Redesigning a Minibinder for a Cupin Domain

The target is a cupin type-2 domain-containing protein from Rhodobacterales, and the binder is an 82-residue minibinder. Cupins are a large family of compact beta-barrel proteins.

Target sequence: MILPNESVPAQTGKSSYPDPFNLGEGHFIYRAFGDVGGLTQFGVSLQTLQPGRQSSQMHWHTEEDEFMLMIHGTLTVVENGVETVVGAGDACCWKAGDTTAHTLRNNSDAPATYLVVGTRAADDVCHYPGLDMLATPQGFTHLNGTPYPKKGDDT
Starting binder sequence: MMNPSAKGAFRWLAKQKAPDLTDEEIEEALEEFEEIAEERGLDLEGFDFDKPHQAATYFNYMMDPEEFDEIFEEVLEEARER

Computed backbone of the complex, before any changes:
Amino acid sequence: MILPNESVPAQTGKSSYPDPFNLGEGHFIYRAFGDVGGLTQFGVSLQTLQPGRQSSQMHWHTEEDEFMLMIHGTLTVVENGVETVVGAGDACCWKAGDTTAHTLRNNSDAPATYLVVGTRAADDVCHYPGLDMLATPQGFTHLNGTPYPKKGDDT
Amino acid sequence: MMNPSAKGAFRWLAKQKAPDLTDEEIEEALEEFEEIAEERGLDLEGFDFDKPHQAATYFNYMMDPEEFDEIFEEVLEEARER
Repeated sequence: MILPNESVPAQTGKSSYPDPFNLGEGHFIYRAFGDVGGLTQFGVSLQTLQPGRQSSQMHWHTEEDEFMLMIHGTLTVVENGVETVVGAGDACCWKAGDTTAHTLRNNSDAPATYLVVGTRAADDVCHYPGLDMLATPQGFTHLNGTPYPKKGDDT
Repeated sequence: MMNPSAKGAFRWLAKQKAPDLTDEEIEEALEEFEEIAEERGLDLEGFDFDKPHQAATYFNYMMDPEEFDEIFEEVLEEARER
């Protein structure tokens, strides 16, 4: 299946993290090429991170590989607190089970665009070192396993 | 209308819960899910995850979990019976 560029809509990023970890909305825009194309085994999207914003909390996955490829602009990749500046053509790989916690920051004055690929595993757990939060197959929990409130529970 | 990422999350969950369904049957279930949710006045206009490929938490955040489970099981079972 060929996906013309204009067939994949831009969507506004909205943080799904429970409070106090929520990052708000509009930190990035993204175009979900994989989902529009009907792919299920991995996610693939083109993301544009706004100046001064961060893509996620610092995290690592037990069962999911992640890949990022810089397309345009400048990003700061943060790995266990160590900052590295990357530009077009540079890439990142984070293997499932690698405990190197990572995120992307846009410390520049312009939007930055990159391709993100991540596998989708039913038994994955996402860890957020230093935060009282896990992302589990059942949702977000405290480290002790107690669930955070879901949208229906908060209304 | 569900956005593309919400549809992707539905397809992923359907493959986990009903691996016996074909892609065509899953698309039929998705269409029925959208109709039922719209009839019930559910807001399915998505926000995205910080990690758009993390489908497992999406619907539990967007909908009442019991209501989601009810509709989801219904549309999968109907698709399975065809």

Every structure and every outcome here is computed: a structure prediction model's judgment of the interface decides each result, and no assay has been run.

In the starting design, the binder's first helix lies over target residues P9, Q11, V36, T40 and the 120–122 stretch. N3, just before it, hydrogen-bonds to Q11. The binder's loop from F47 to Q54 crosses the polar heart of the site: D50 bonds to target S15 and H27, K51 to H59 and E66, and H53 and Q54 lie near G118, R120 and H61. Helix 3, with A56, T57 and Y61, covers target P137, G139, F140 and S16. Each variant below changes the current lead, which at first is the starting design.

1. The first variant is P4→F. P4 sits in the binder's first helix, against target P9, Q11 and V36. The variant is a poorer predicted binder, so the starting design stays the current lead. The model finds no reliable placement for F4. Phenylalanine is much larger than proline, and the likely reason is that this spot has little room for the extra bulk.

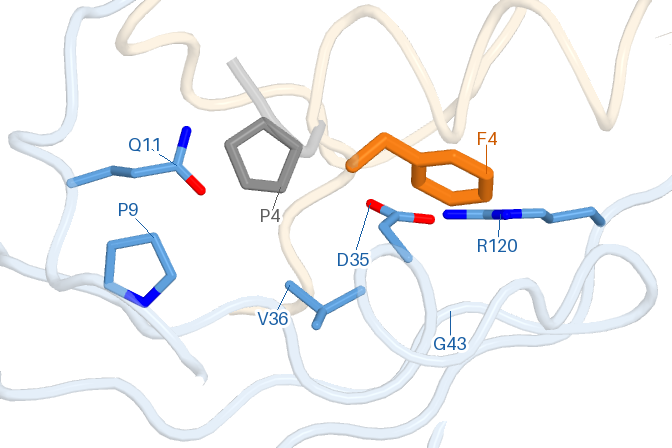
Binder change P4→F near target P9, Q11 and V36, with the old side chain gray, the new one orange and the target's residues blue, laid onto the earlier design's pose. Each close-up shows one of several predicted models, with close polar atoms joined by dashes; some don't hold up in repeat predictions, and the text doesn't count them.

2. This variant combines S5→N with D50→S. In the lead, S5 on helix 1 makes only light contact with target Q11, Y30, A32 and D35, while D50 in the loop hydrogen-bonds to target S15 and H27 and rests against Y17. The pair is predicted to bind more weakly, and the lead is unchanged. Neither new residue is placed reliably. Serine is shorter than aspartate and has no charge, which may cost the loop its hold, but the two changes cannot be separated.

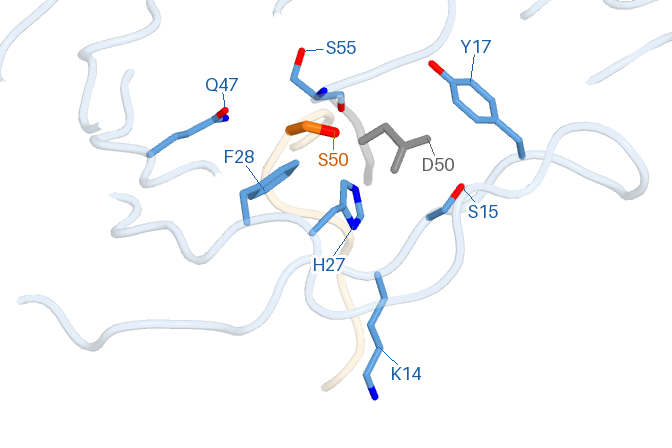
Binder change D50→S near target S15, Y17 and H27, laid onto the earlier design's pose.

3. Here the single change is K15→Q. K15, on helix 1, lies against target T40 without a hydrogen bond. The variant is predicted to bind about as tightly as the current lead, which is kept. Q15 stays against T40 and adds a hydrogen bond to it. Both side chains are long and polar, so this position probably accepts either.

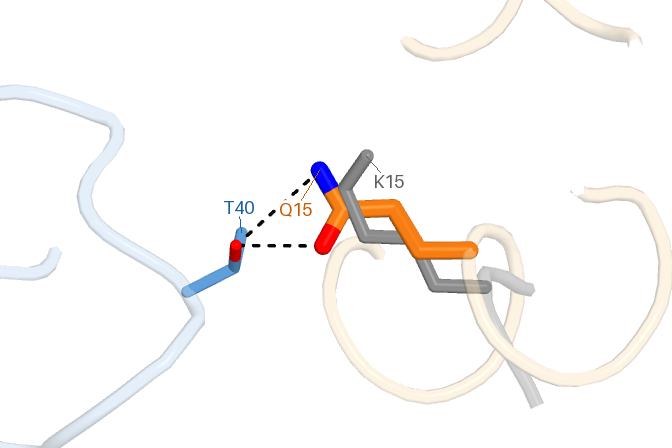
Binder change K15→Q beside target T40.

4. The next variant is F47→Y/D64→S. F47, in the loop, grazes target K14; D64, after helix 3, has no lasting contact with the target. Predicted binding is weaker, and the starting design remains the lead. Neither Y47 nor S64 settles into a dependable position, so the contacts do not explain the loss or show which change matters more.

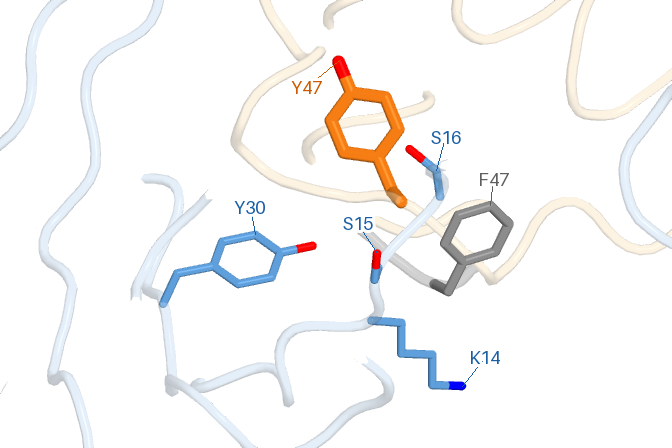
Binder change F47→Y near target K14, S15, S16 and Y30.

5. P4→W/F47→Q returns to two positions already seen. P4 touches target P9, Q11 and V36, and F47 lightly meets K14. This variant is a far poorer predicted binder, and the lead does not move. Again the model cannot place either new side chain with confidence. Tryptophan is larger still than phenylalanine, which fits the idea of a tight spot at position 4, though the loss of the aromatic ring at 47 may contribute.

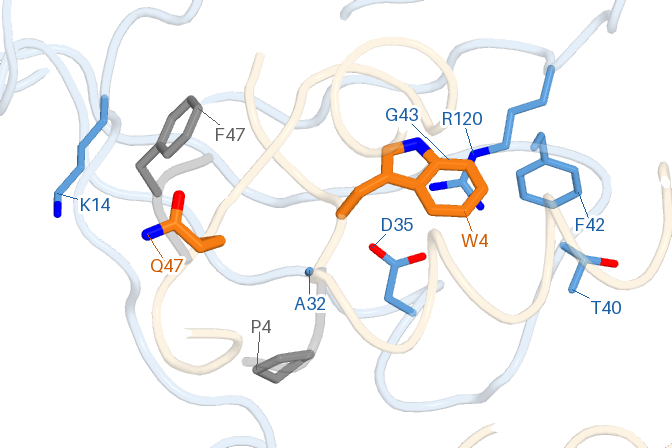
Binder changes P4→W and F47→Q near target K14, D35, T40 and R120, laid onto the earlier design's pose.

6. Now F47→T is paired with N60→Y. F47 lightly touches target K14, and N60, on helix 3, lightly touches Q138 and K150. The variant is predicted to bind more weakly than the current lead, which stays. T47 makes slight contact with target T12, G13, K14, S16 and Y30, and Y60 lies firmly against Q138. Binder H53 gives up G118 but gains a hydrogen bond to D124. These gains do not explain the poorer result.

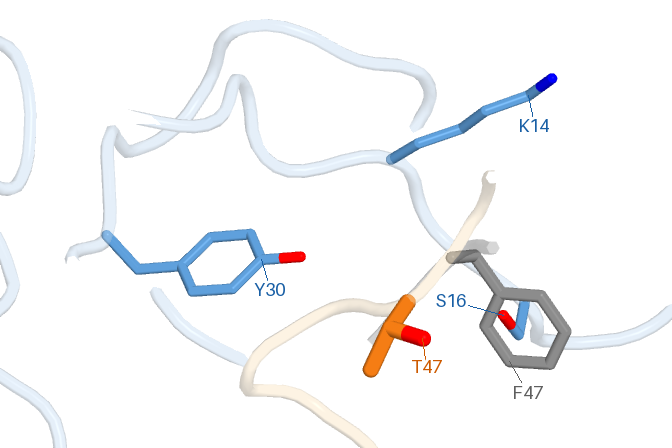
Binder change F47→T near target K14, S16 and Y30, with the old binder laid onto the new pose.

7. This variant is K15→E/G46→N. K15 lies along target T40, and G46 in the loop has only a light touch on K14. Predicted binding is about level with the current lead, and nothing is carried forward. E15 hydrogen-bonds to T40, N46 still grazes K14, and the neighboring D48 now rests on S15. T40 is uncharged, which may be why a side chain of either charge is tolerated opposite it.

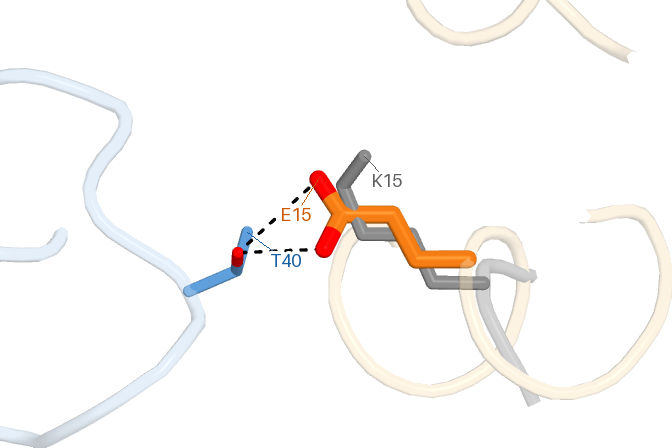
Binder change K15→E beside target T40.

8. Three changes come together: S5→T/D48→S/A56→L. S5 lightly meets target Q11, Y30, A32 and D35; D48 lightly meets T12, K14, S15, F28 and Y30; A56, on helix 3, sits against P137. The result is a predicted binder no better or worse than the lead, which stays in place. T5 now rests on Y30, S48 touches only K14 and S16, and L56 has a looser hold on P137. Binder Y61 gains K150 while H53 loses G118. Small gains and losses may simply cancel.

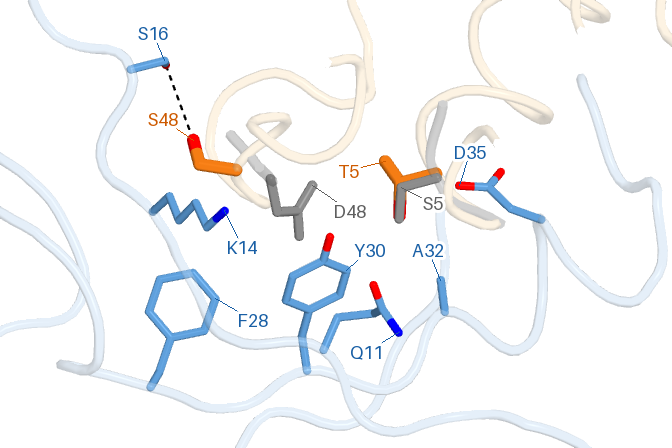
Binder changes D48→S and S5→T near target Q11, K14, Y30 and D35.

9. The next variant is D48→V/F49→P/T57→K. D48 has its light contacts with target T12, K14, S15, F28 and Y30; F49 brushes K14, S16 and F28; T57, on helix 3, lies on G139 and F140. This is a better predicted binder, and all three changes enter the new current lead. V48 sits against Q11 and Y30, while P49 only brushes S16 and F28. K57 bonds to the backbone of D124, forms a salt bridge with its side chain, and covers A135 and T136. Lysine's positive charge opposite an aspartate plausibly helps, but the three changes share the credit.

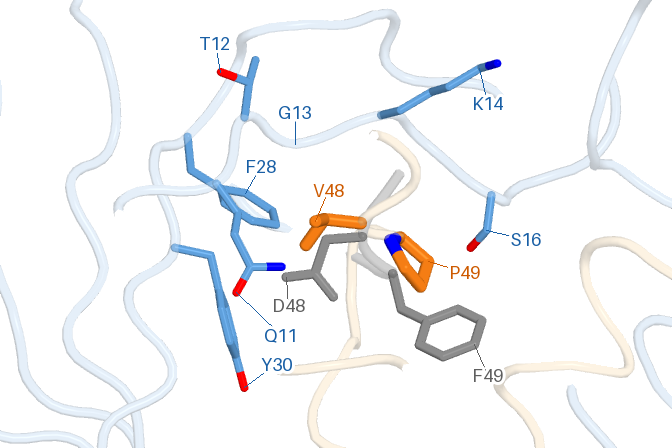
Binder changes D48→V and F49→P near target Q11, K14, F28 and Y30.

10. On this lead, D43→Y is tried alone. D43, in the loop after the long second helix, has no lasting contact with the target. The variant is predicted to bind more weakly, and the lead holds. Y43 makes no lasting contact either. Elsewhere, the backbone of binder G46 gains a hydrogen bond to K14, and P4 loses its contact with Q11. The contacts leave the drop largely unexplained.

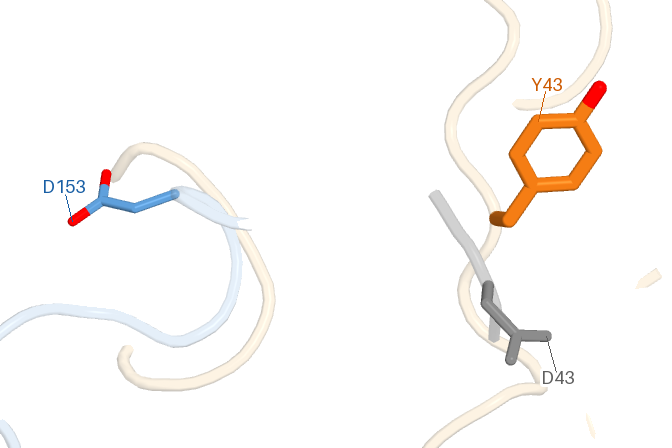
Binder change D43→Y, with target D153 drawn.

11. K51→L removes a charge from the loop. K51 hydrogen-bonds to target H59 and forms a salt bridge with E66. Even so, the variant is predicted to bind about as tightly as the current lead, which is retained. L51 loses both interactions but lies against H59, and binder K57 loses its bond to the backbone of D124. Nonpolar contact with the histidine ring may make up for the lost charge pairing.

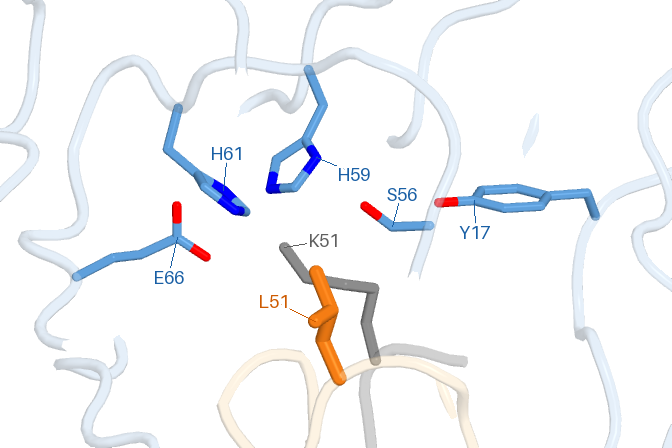
Binder change K51→L near target H59, H61 and E66.

12. The change is Y61→F, on helix 3. Y61 rests on target F140, and its backbone hydrogen-bonds to the backbone of K151. The variant is predicted to bind more tightly, and F61 joins the current lead. The ring now touches S16 and A135 as well as F140, although the backbone bond to K151 is no longer seen. Without tyrosine's hydroxyl the side chain is fully nonpolar, which probably suits A135 and F140.

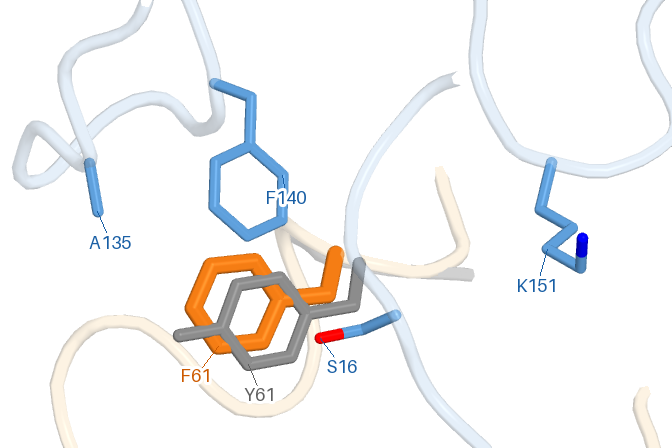
Binder change Y61→F near target S16, A135, F140 and K151.

13. This variant is V48→E/K51→R/A55→V. V48 sits on target Q11 and Y30, with a backbone-to-backbone bond to K14; K51 bonds to H59 and H61 and pairs with E66; A55, on helix 3, rests on R120. The outcome is a far poorer predicted binder, and the lead stands. E48 hydrogen-bonds to Q11 and Y30 but the backbone bond to K14 goes. R51 keeps H59 and E66 but loses H61, V55 stays on R120, and binder K57 gains P137. A charge replacing nonpolar valine at 48 may hurt, though no one change can be blamed.

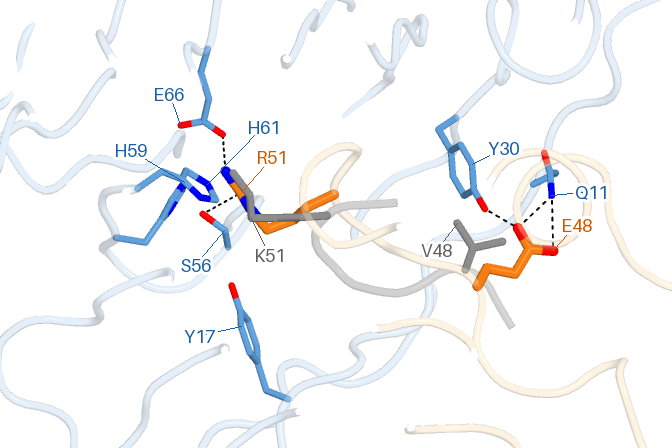
Binder changes K51→R and V48→E near target Q11, Y30, H59 and E66.

14. A55→E is combined with K57→L. A55 rests on target R120; K57 holds D124 by a salt bridge and a bond to its backbone, and covers A135 and T136. The pair is predicted to bind more weakly than the current lead, which stays. E55 does form a salt bridge with R120, but L57 keeps only a light touch on T136. Leucine has no charge to offer D124, a likely part of the loss.

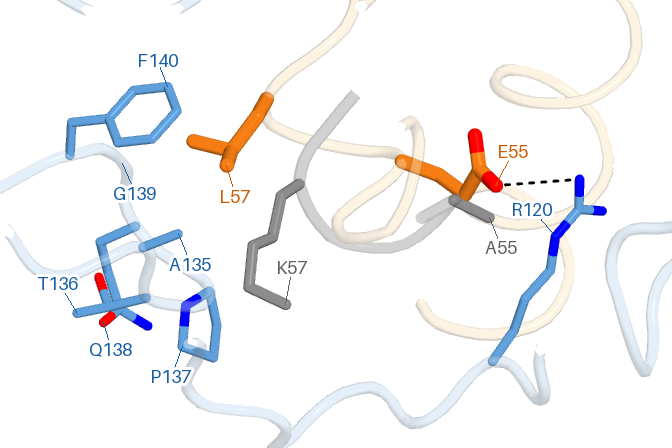
Binder changes K57→L and A55→E near target R120, A135, T136 and F140.

15. Next comes N60→D, alone. N60 hydrogen-bonds to the backbone of target P137 and lies on Q138. Predicted binding is essentially unchanged, and the lead keeps N60. D60 turns to K150 and forms a salt bridge. Binder F47 gains T12, G13 and K14 but leaves S16, A55 loses R120, and K57 loses its salt bridge with D124. The new pairing of opposite charges may be offset by these losses.

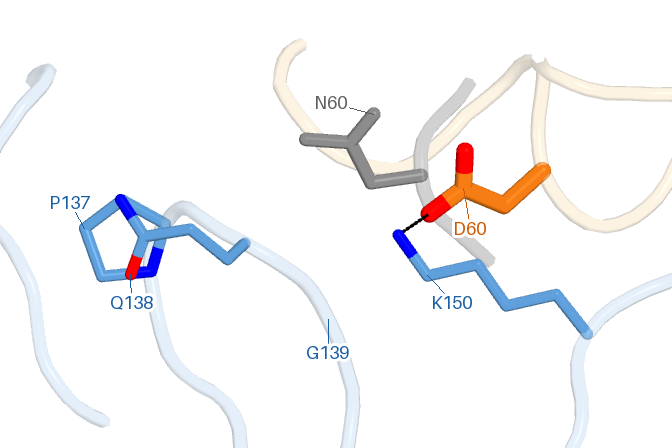
Binder change N60→D near target P137, Q138 and K150.

16. The variant is N3→H/D50→N/A55→G. N3 hydrogen-bonds to target Q11. D50 bonds to S15, S16 and H27, as well as to the backbone of S16, and rests on Y17. A55 sits on R120. This proves a much poorer predicted binder, and the lead is kept. None of the three new residues is placed reliably. Asparagine is close to aspartate in size but uncharged, so the charge at 50 may matter, yet the other two changes could also be responsible.

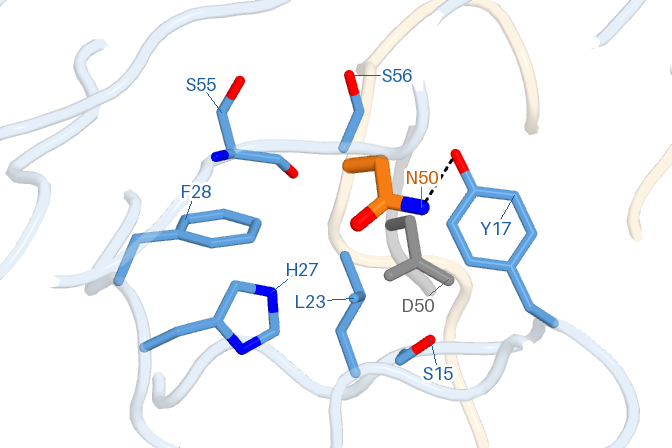
Binder change D50→N near target S15, Y17 and H27.

17. The last variant is S5→A/K15→Q. S5 makes light contact with target Q11, Y30, A32 and D35, and K15 lies on T40. The variant is a better predicted binder and becomes the current lead. A5 still lightly meets Y30, A32 and D35, and Q15 hydrogen-bonds to T40. Binder F47 now reaches T12, K14 and E25 but leaves S16, while P4 loses Q11. K15→Q alone made no difference on the starting design, so S5→A may contribute, but the lead has changed since then and the question stays open.

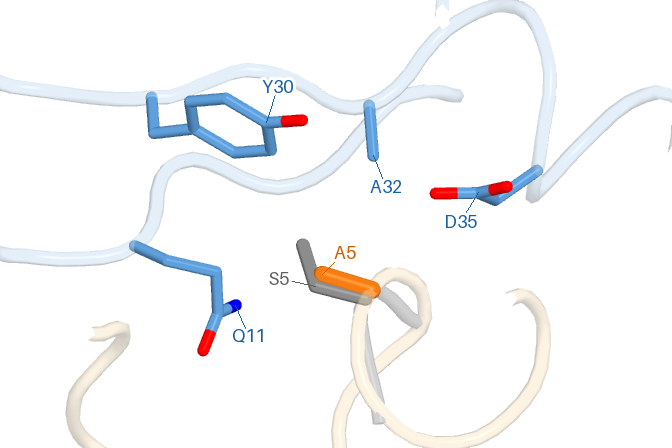
Binder change S5→A near target Q11, Y30, A32 and D35.

The overall best is this last lead, which carries S5→A, K15→Q, D48→V, F49→P, T57→K and Y61→F and is predicted to bind far more tightly than the starting design.

Final binder sequence: MMNPAAKGAFRWLAQQKAPDLTDEEIEEALEEFEEIAEERGLDLEGFVPDKPHQAAKYFNFMMDPEEFDEIFEEVLEEARER

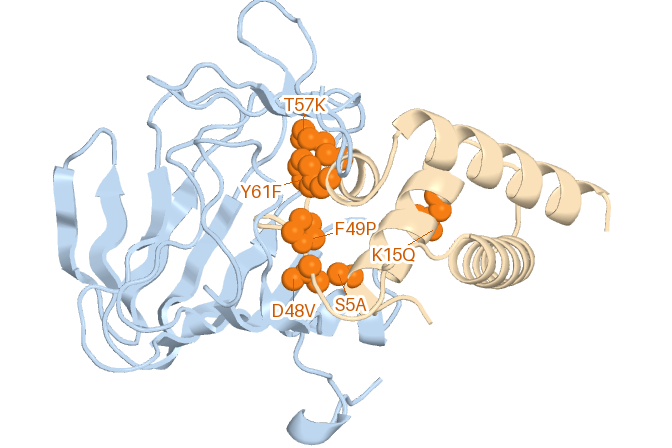
The whole final complex, with the target pale blue, the binder pale orange, and the side chains that differ from the start shown as orange spheres.

What this target wants from a binder, as the predictions see it, is a polar loop flanked by two snug helices. At the loop's center, position 50 favors aspartate, facing target S15, S16 and H27; serine and asparagine both came with poorer predictions, though always alongside other changes. Position 51 is more forgiving: lysine pairs with E66, yet leucine against H59 does about as well. At 48, near Q11 and Y30, the predictions lean toward valine over a charged residue, again from combined changes.

On helix 3, position 61 favors phenylalanine against A135 and F140, the clearest single gain. Position 57 seems to want lysine opposite D124, and leucine there coincides with a loss. Position 60 accepts asparagine or aspartate. Alanine at 55, beside R120, is best left alone, since valine, glutamate and glycine all appeared in poorer variants, none of them tested singly.

On helix 1, position 4 favors compact proline, and large aromatic rings are best avoided. Position 15 wants little more than a polar side chain that can reach T40, and small alanine at 5 looks acceptable. In the loop, F47 is worth keeping, as every variant that replaced it fell behind, always with a second change present. Finally, position 43 is a caution: a residue with no lasting contact can still matter to the prediction, so a place away from the interface is not automatically free to change.